# Redesigning a minibinder against a ThiS family protein

The target was a ThiS family protein from Couchioplanes caeruleus, and the binder was a helical miniprotein of 93 residues.

Target sequence: MHIRLPGTLLHYVGHSDALIYDAGTVRDALSMLVQEYPPLGLVLLDPTGQVQRFHSLFLNGEQLRNDELDRSAAADDRLEVLTAIAGG

Starting design: SMEEEIRRLMEEFDRLQNEFFRKLEEALDIAMGGGPLDEAKVRRLIRELEEIKRKIMAVARKLGEMGQVNYDMVEEMLNVLLRNLRNAFRAAQ

The predicted pose of the binder on its target:
């Protein structure tokens, strides 16, 4: 799975654009990411391990909710993290 | 024009958020880094982050009145992140 972070979070990963994880689920990929970059975990996840509600996740362009993180992940899947604070 | 004012405010909002997240990353690295804890530096960074939050919220209020951002969500994000930093700092002391 390929993970893309918003520009505000790129400092936590040294501005790497090659966040690639061999994970069975989206949750496993996020867990691997925060294990590699622990300070990112406090920004990305809440204490229960769910994604902070001020972020949005998109898997191959489809928005995911926090109850969908156990969906299967393929090697060429693309997960995008955005900070979704635009008004409506 | 209104469109130019929105663009100016969105650019300022983005700049301030980038500054907030950059300083937050610096503070978290110190608090979570496992080396000697520079408490004075973390306290200074927390004060700076609180000042940046005030600036963000002022811009977010104007943008929220224009329907461009969710003011309450911005405030919640900044408050959660500052709380997480303070908790990490306390745990490191």
């Amino acid at each position: 799975m390929h993970i893309r972070l918003p520009g505000t979070l790129l400092h936590y990963v040294g501005h790497s654009d090659a966040l690639i994880y061999d994970a069975g689920t989206v949750r496993d990929a996020l867990s691997m990411l925060v294990q590699e970059y622990p300070p990112l975990g406090l920004v990305l996840l809440d204490p229960t391990g769910q994604v902070q509600r001020f972020h949005s996740l998109f898997l191959n362009g489809e928005q995911l909710r926090n109850d969908e993180l156990d969906r299967s992940a393929a090697a060429d899947d693309r997960l995008e993290v955005l900070t979704a604070i635009a008004g409506g | 024009s209104m469109e130019e004012e929105i663009r100016r405010l969105m650019e300022e909002f983005d700049r301030l958020q980038n500054e907030f997240f950059r300083k937050l990353e610096e503070a978290l690295d110190i608090a979570m880094g496992g080396g000697p804890l520079d408490e004075a530096k973390v306290r200074r960074l927390i004060r700076e982050l609180e000042e940046i939050k005030r600036k963000i919220m002022a811009v977010a209020r104007k943008l929220g009145e224009m329907g461009q951002v969710n003011y309450d969500m911005v405030e919640e994000m900044l408050n959660v992140l500052l709380r997480n930093l303070r908790n990490a700092f306390r745990a490191a002391q």

The starting design met the target mainly through its first and third helices. From helix 1, F21 lay against the target's T8 and L9, R22 and E25 against its H11, and M32 against its P38, P39 and L42. From helix 3, M73, M77, V80 and L81 gathered around the target's F54, while N84 hydrogen-bonded to the backbone of the target's L42. The binder loop preceding helix 3 ran beside the target's tail, A84 to G88.

All structures and binding effects described here are model predictions, and experiments might show something different.

1. The first candidate carried E76Y, in helix 3, where the glutamate had formed a salt bridge with the target's R53. It came out ahead of the starting design in the prediction and became the running best. Y76 gave up the salt bridge but stayed against R53 and also reached the target's F54. An aromatic ring covering both side chains was probably worth more than the charge pair.

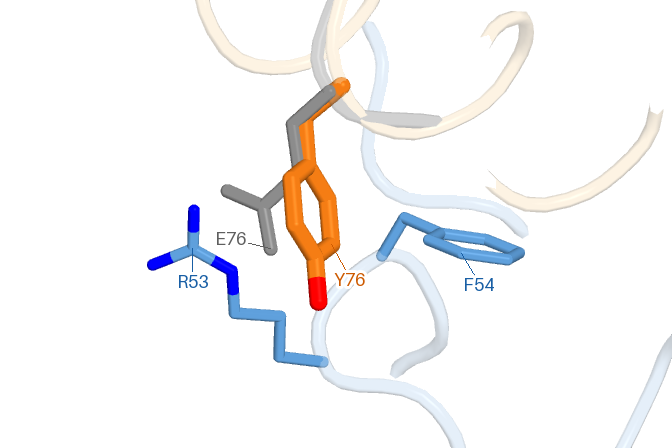
E76Y beside target R53 and F54, with the old side chain in gray, the new one in orange and the target's residues in blue. Throughout, dashed lines are the polar contacts of just the one model drawn; the discussion ignores those that don't recur across predictions.

2. Q17L+M32F changed two helix 1 residues: Q17 had grazed the target's I85, and M32 had covered its P38, P39 and L42. Predicted binding was about the same, so neither was kept. Both replacements had the same partners as before, suggesting that these hydrophobic substitutes fitted without adding much.

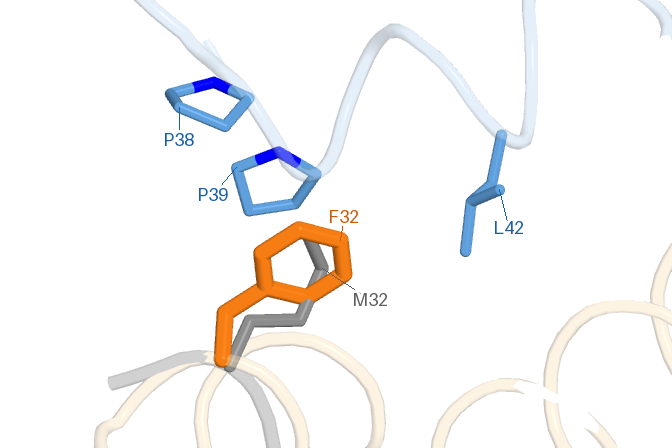
M32F with target P38, P39 and L42.

3. Next came F21Y+Q68D+L81M. F21 had rested on the target's T8 and L9, the backbone of loop residue Q68 had hydrogen-bonded to its G87, and L81 had touched its V43 and F54. This candidate was a far poorer predicted binder and was dropped. It could not be placed reliably on the target. Disturbing two hydrophobic contacts at once may have been costly, but no single mutation could be blamed.

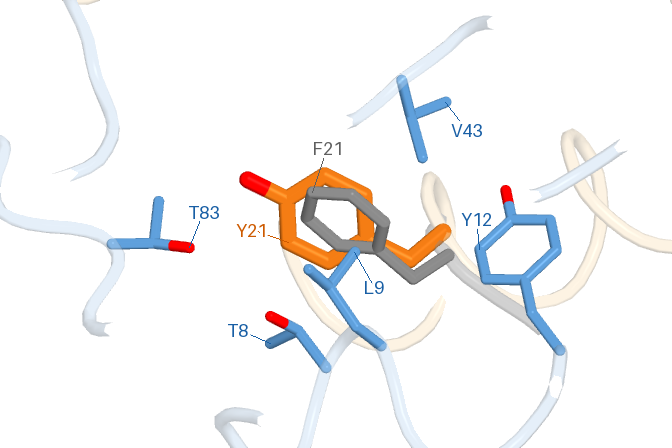
F21Y with target T8, L9, Y12, V43 and T83.

4. In helix 3, M73L+L81E replaced a methionine lying against the target's R53 and F54 and the leucine beside its V43 and F54. The pair was predicted to be very harmful and was discarded. No dependable binding geometry emerged. Placing a carboxylate against nonpolar side chains is usually expensive, which makes L81E a plausible cause, though M73L may have contributed.

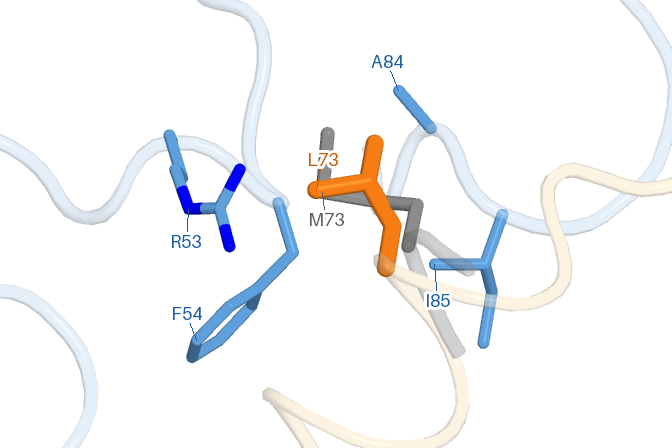
M73L with target R53, F54, A84 and I85.

5. G67T added a side chain to a loop glycine that had brushed the target's G87 and G88. The mutation was expected to reduce affinity and was not retained. T67 made no lasting target contact, and although the binder's Y71 now met the target's A86, the backbone hydrogen bond from Q68 to the target's G87 disappeared. Glycine may have allowed a loop shape that branched threonine resists.

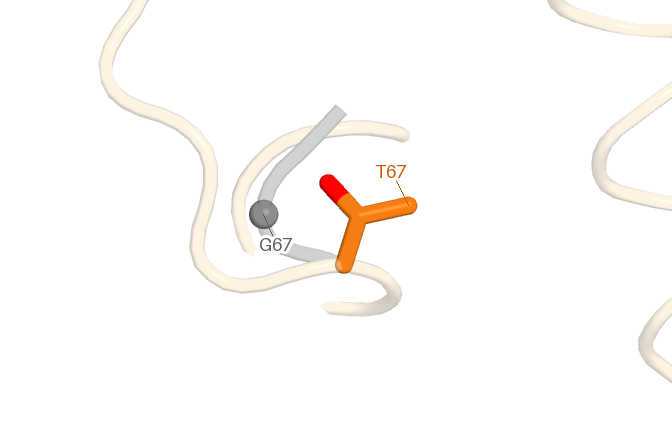
G67T, with the old binder superimposed on the new pose and no target residue near enough to be drawn.

6. Q17W+D29V altered helix 1 residues that had only skimmed the target's I85 and P39, respectively. The candidate came out about level in the prediction and was set aside. W17 made fuller contact with I85, while V29 stayed marginal. Elsewhere, gains such as the binder's L28 reaching the target's L42 may have been offset by losses, including F21's contact with the target's T8.

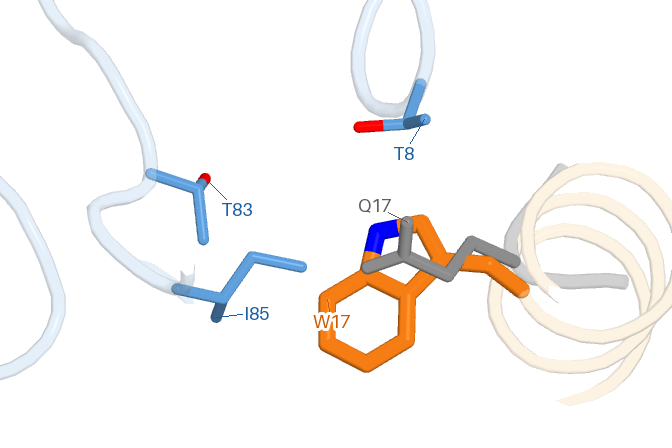
Q17W with target T8, T83 and I85.

7. N70Q+V74L lengthened two binder residues near the target's I85: N70 had shared a backbone hydrogen bond with it, and V74 had leaned against it. This candidate scored below the running best in the prediction and was dropped. L74 still touched I85, but Q70 lost the hydrogen bond, and the binder's F21 left the target's L9. The longer side chains may have disturbed the fit along the tail.

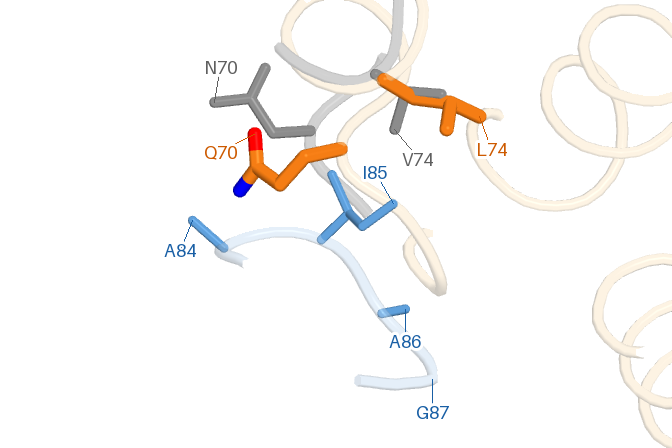
N70Q+V74L with target A84, I85, A86 and G87.

8. N18E+R22E+Q68K changed charges in helix 1 and the loop. N18 had been at the edge of the target's T8, R22 against its H11, and Q68 backbone-bonded to its G87. The combination was predicted to be harmless but brought no benefit, and was not kept. E18 hydrogen-bonded to H11 and E22 remained against it, while K68 had no persistent partner. One hydrogen bond may simply have been traded for another.

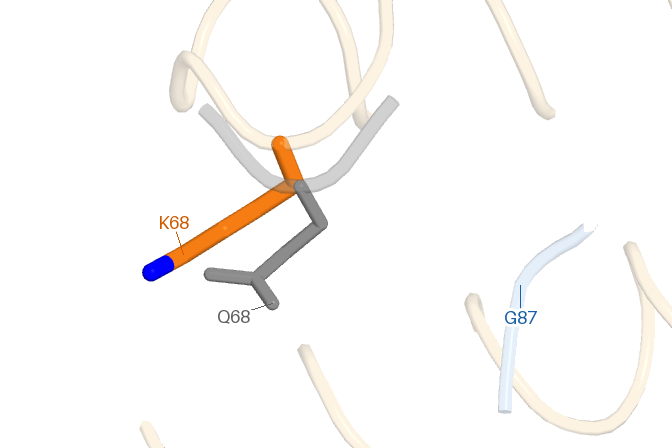
Q68K with target G87.

9. In L28I+A88R, the binder's L28 had sat against the target's P39, and its A88 had just reached the target's L42. Expected affinity hardly moved, and the running best stood. Both new side chains contacted L42, with I28 also keeping P39, but the binder's M32 lost L42. Coverage of that patch seemed to have been redistributed more than improved.

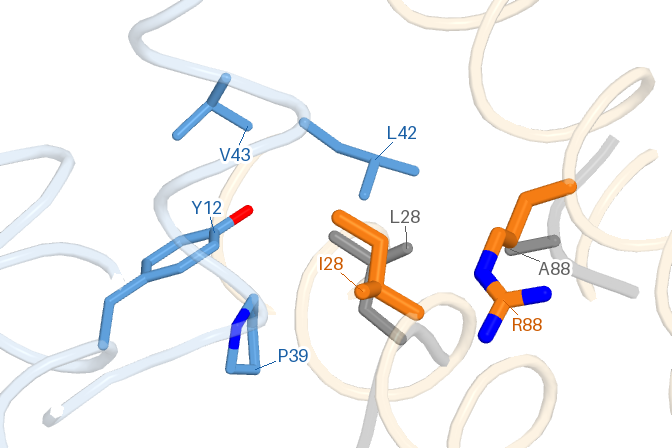
L28I+A88R with target Y12, P39, L42 and V43.

10. F13L+R22Y+V69P changed the helix 1 residues lying on the target's I85 and H11, respectively, and a loop valine that had lightly touched its tail. The result was a better predicted binder and became the running best. L13 met the target's A86, and Y22 stayed against H11. The binder's F21 gained contact with the target's Y12 and its E25 hydrogen-bonded to H11, although Q68 lost its bond to the target's G87. P69 had no stable target contact but may have stiffened the loop. The credit could not be divided among the three.

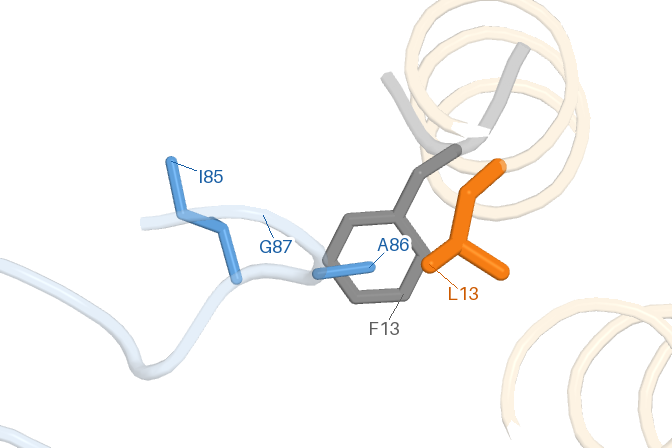
F13L with target I85, A86 and G87.

11. Y22T+L28W+M77L replaced the binder residues contacting the target's H11, P39 and F54, in that order. The candidate fell far behind in the prediction and was abandoned. Its position on the target was too uncertain to read contacts from. Tryptophan may have crowded P39, or leucine may have fitted F54 less well than flexible methionine.

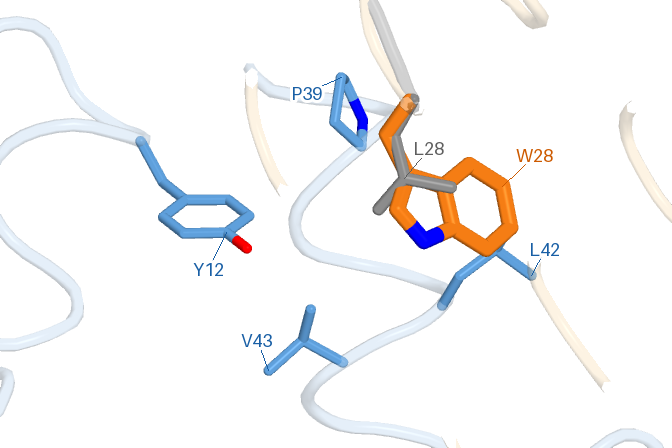
L28W, with the variant superimposed on the earlier design's pose, near target Y12, P39, L42 and V43.

12. M32W+M73V+V74A enlarged one binder residue and shrank two. M32 had covered the target's P38, P39 and L42, M73 its R53, F54 and A84, and V74 its I85 and A86. These mutations were expected to reduce affinity sharply and were not adopted. The prediction yielded no trustworthy complex. Excess bulk in helix 1, gaps beside helix 3, or both could have been responsible.

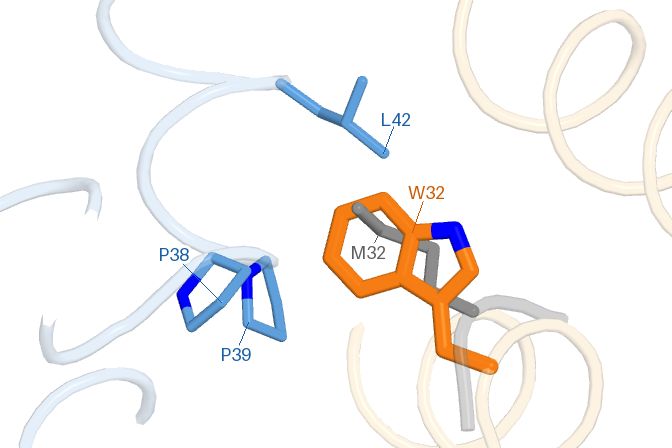
M32W with target P38, P39 and L42.

13. E25F+Q68K replaced a helix 1 glutamate that had hydrogen-bonded to the target's H11 and Y12, along with the loop glutamine, by then without a regular partner. The pair was predicted to be helpful and became the running best. F25 settled among the target's L9, Y12, P39, L40 and V43, and the binder's D29 hydrogen-bonded to Y12. K68 touched the target's G87, to which P69 now made a backbone hydrogen bond. Filling a hydrophobic pocket with a ring was the likeliest source of the gain, though E25F was not tested alone.

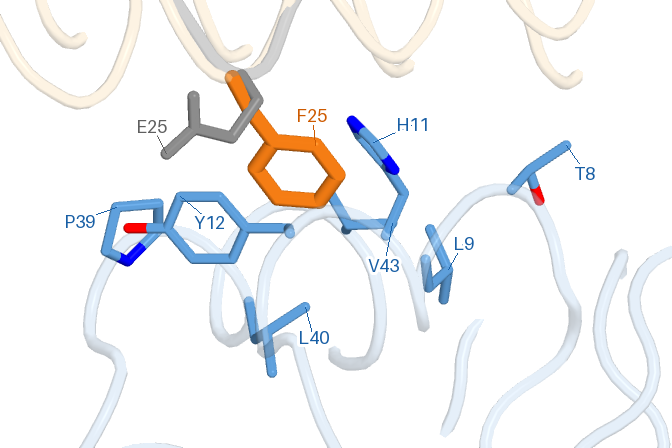
E25F with target T8, L9, H11, Y12, P39, L40 and V43.

14. A60M extended a helix 2 alanine that had been in faint contact with the target's A86. Predicted affinity was essentially unchanged, so the alanine stayed. M60 lay against A86, but the binder's K68 and P69 both lost the target's G87, perhaps cancelling any benefit.

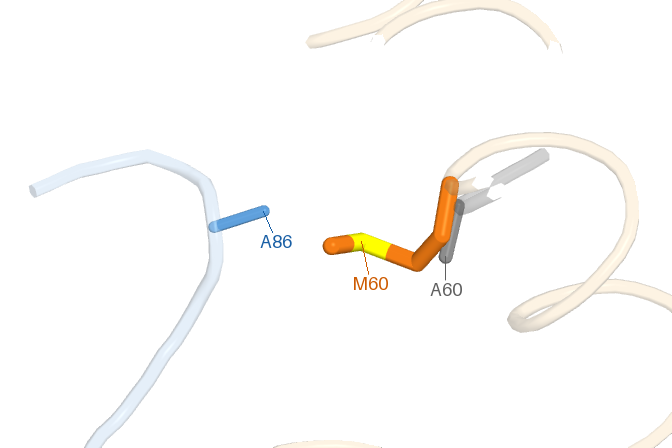
A60M with target A86.

15. M73I put a branched side chain in place of the methionine touching the target's R53 and F54. It was predicted to be neutral and was not carried forward. I73 kept F54 and exchanged R53 for the target's A84. Methionine thus seemed dispensable here, although the leucine and valine variants, tested alongside other mutations, remained hard to interpret.

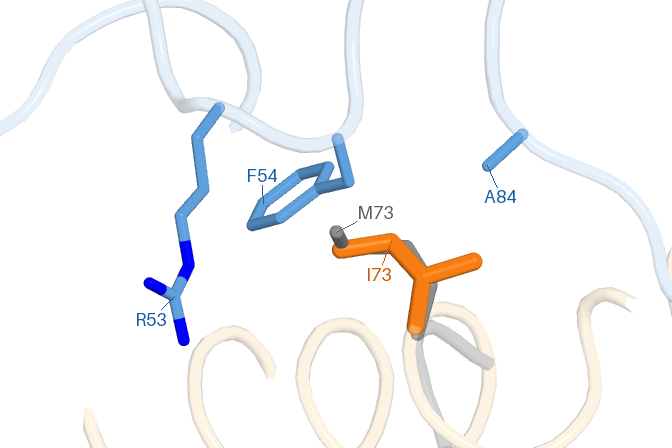
M73I with target R53, F54 and A84.

16. K68E reversed the charge of the loop residue lying against the target's G87. The candidate roughly tied with the running best in the prediction, and the lysine remained. E68 made no consistent contact, and the backbone bond from P69 to G87 vanished. These contacts apparently mattered little, which pointed further toward E25F as the source of the gain in candidate 13.

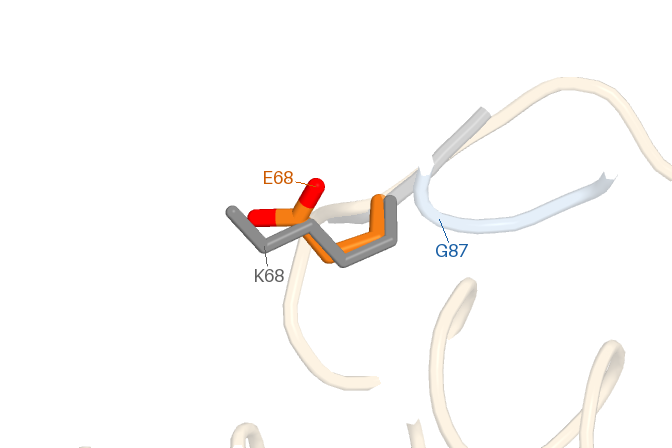
K68E with target G87.

The best design overall was candidate 13, carrying F13L+R22Y+E25F+Q68K+V69P+E76Y. It was a far better predicted binder than the start, with a confidently modelled interface.

Final design: SMEEEIRRLMEELDRLQNEFFYKLFEALDIAMGGGPLDEAKVRRLIRELEEIKRKIMAVARKLGEMGKPNYDMVEYMLNVLLRNLRNAFRAAQ

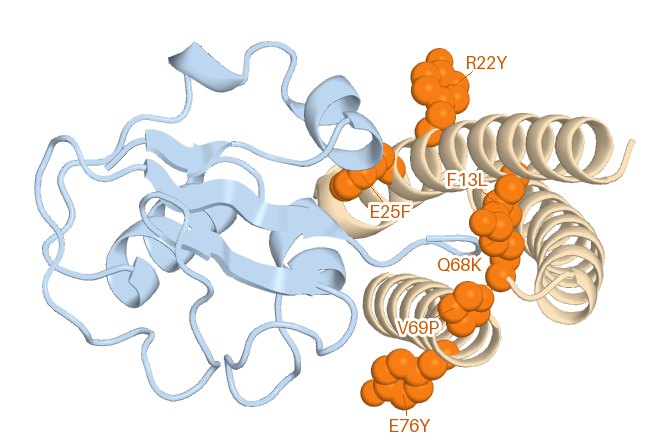
The whole final complex, with the target in pale blue, the binder in pale orange and the side chains that differ from the start as orange spheres.

For this target, the predictions favor hydrophobic coverage of two neighbouring patches. On the first, they favor an aromatic ring at binder position 25, among the target's L9, Y12, P39, L40 and V43, flanked by F21, L28 and M32. On the second, around the target's F54, they favor tyrosine over glutamate at position 76, with methionine or isoleucine at 73 and the nonpolar M77, V80 and L81 retained. The binder's N70 and N84 add hydrogen bonds to the target's backbone. Along the target's tail, the favored arrangement keeps G67, N70 and V74, while charge at binder position 68 appears unimportant.

The clearest change to avoid is threonine at binder position 67. Charge at 81, tryptophan at 28 or 32, and shrinking 73 and 74 together also warrant caution, as do F21Y, L81M and M77L, though each appeared only in combinations with large predicted losses.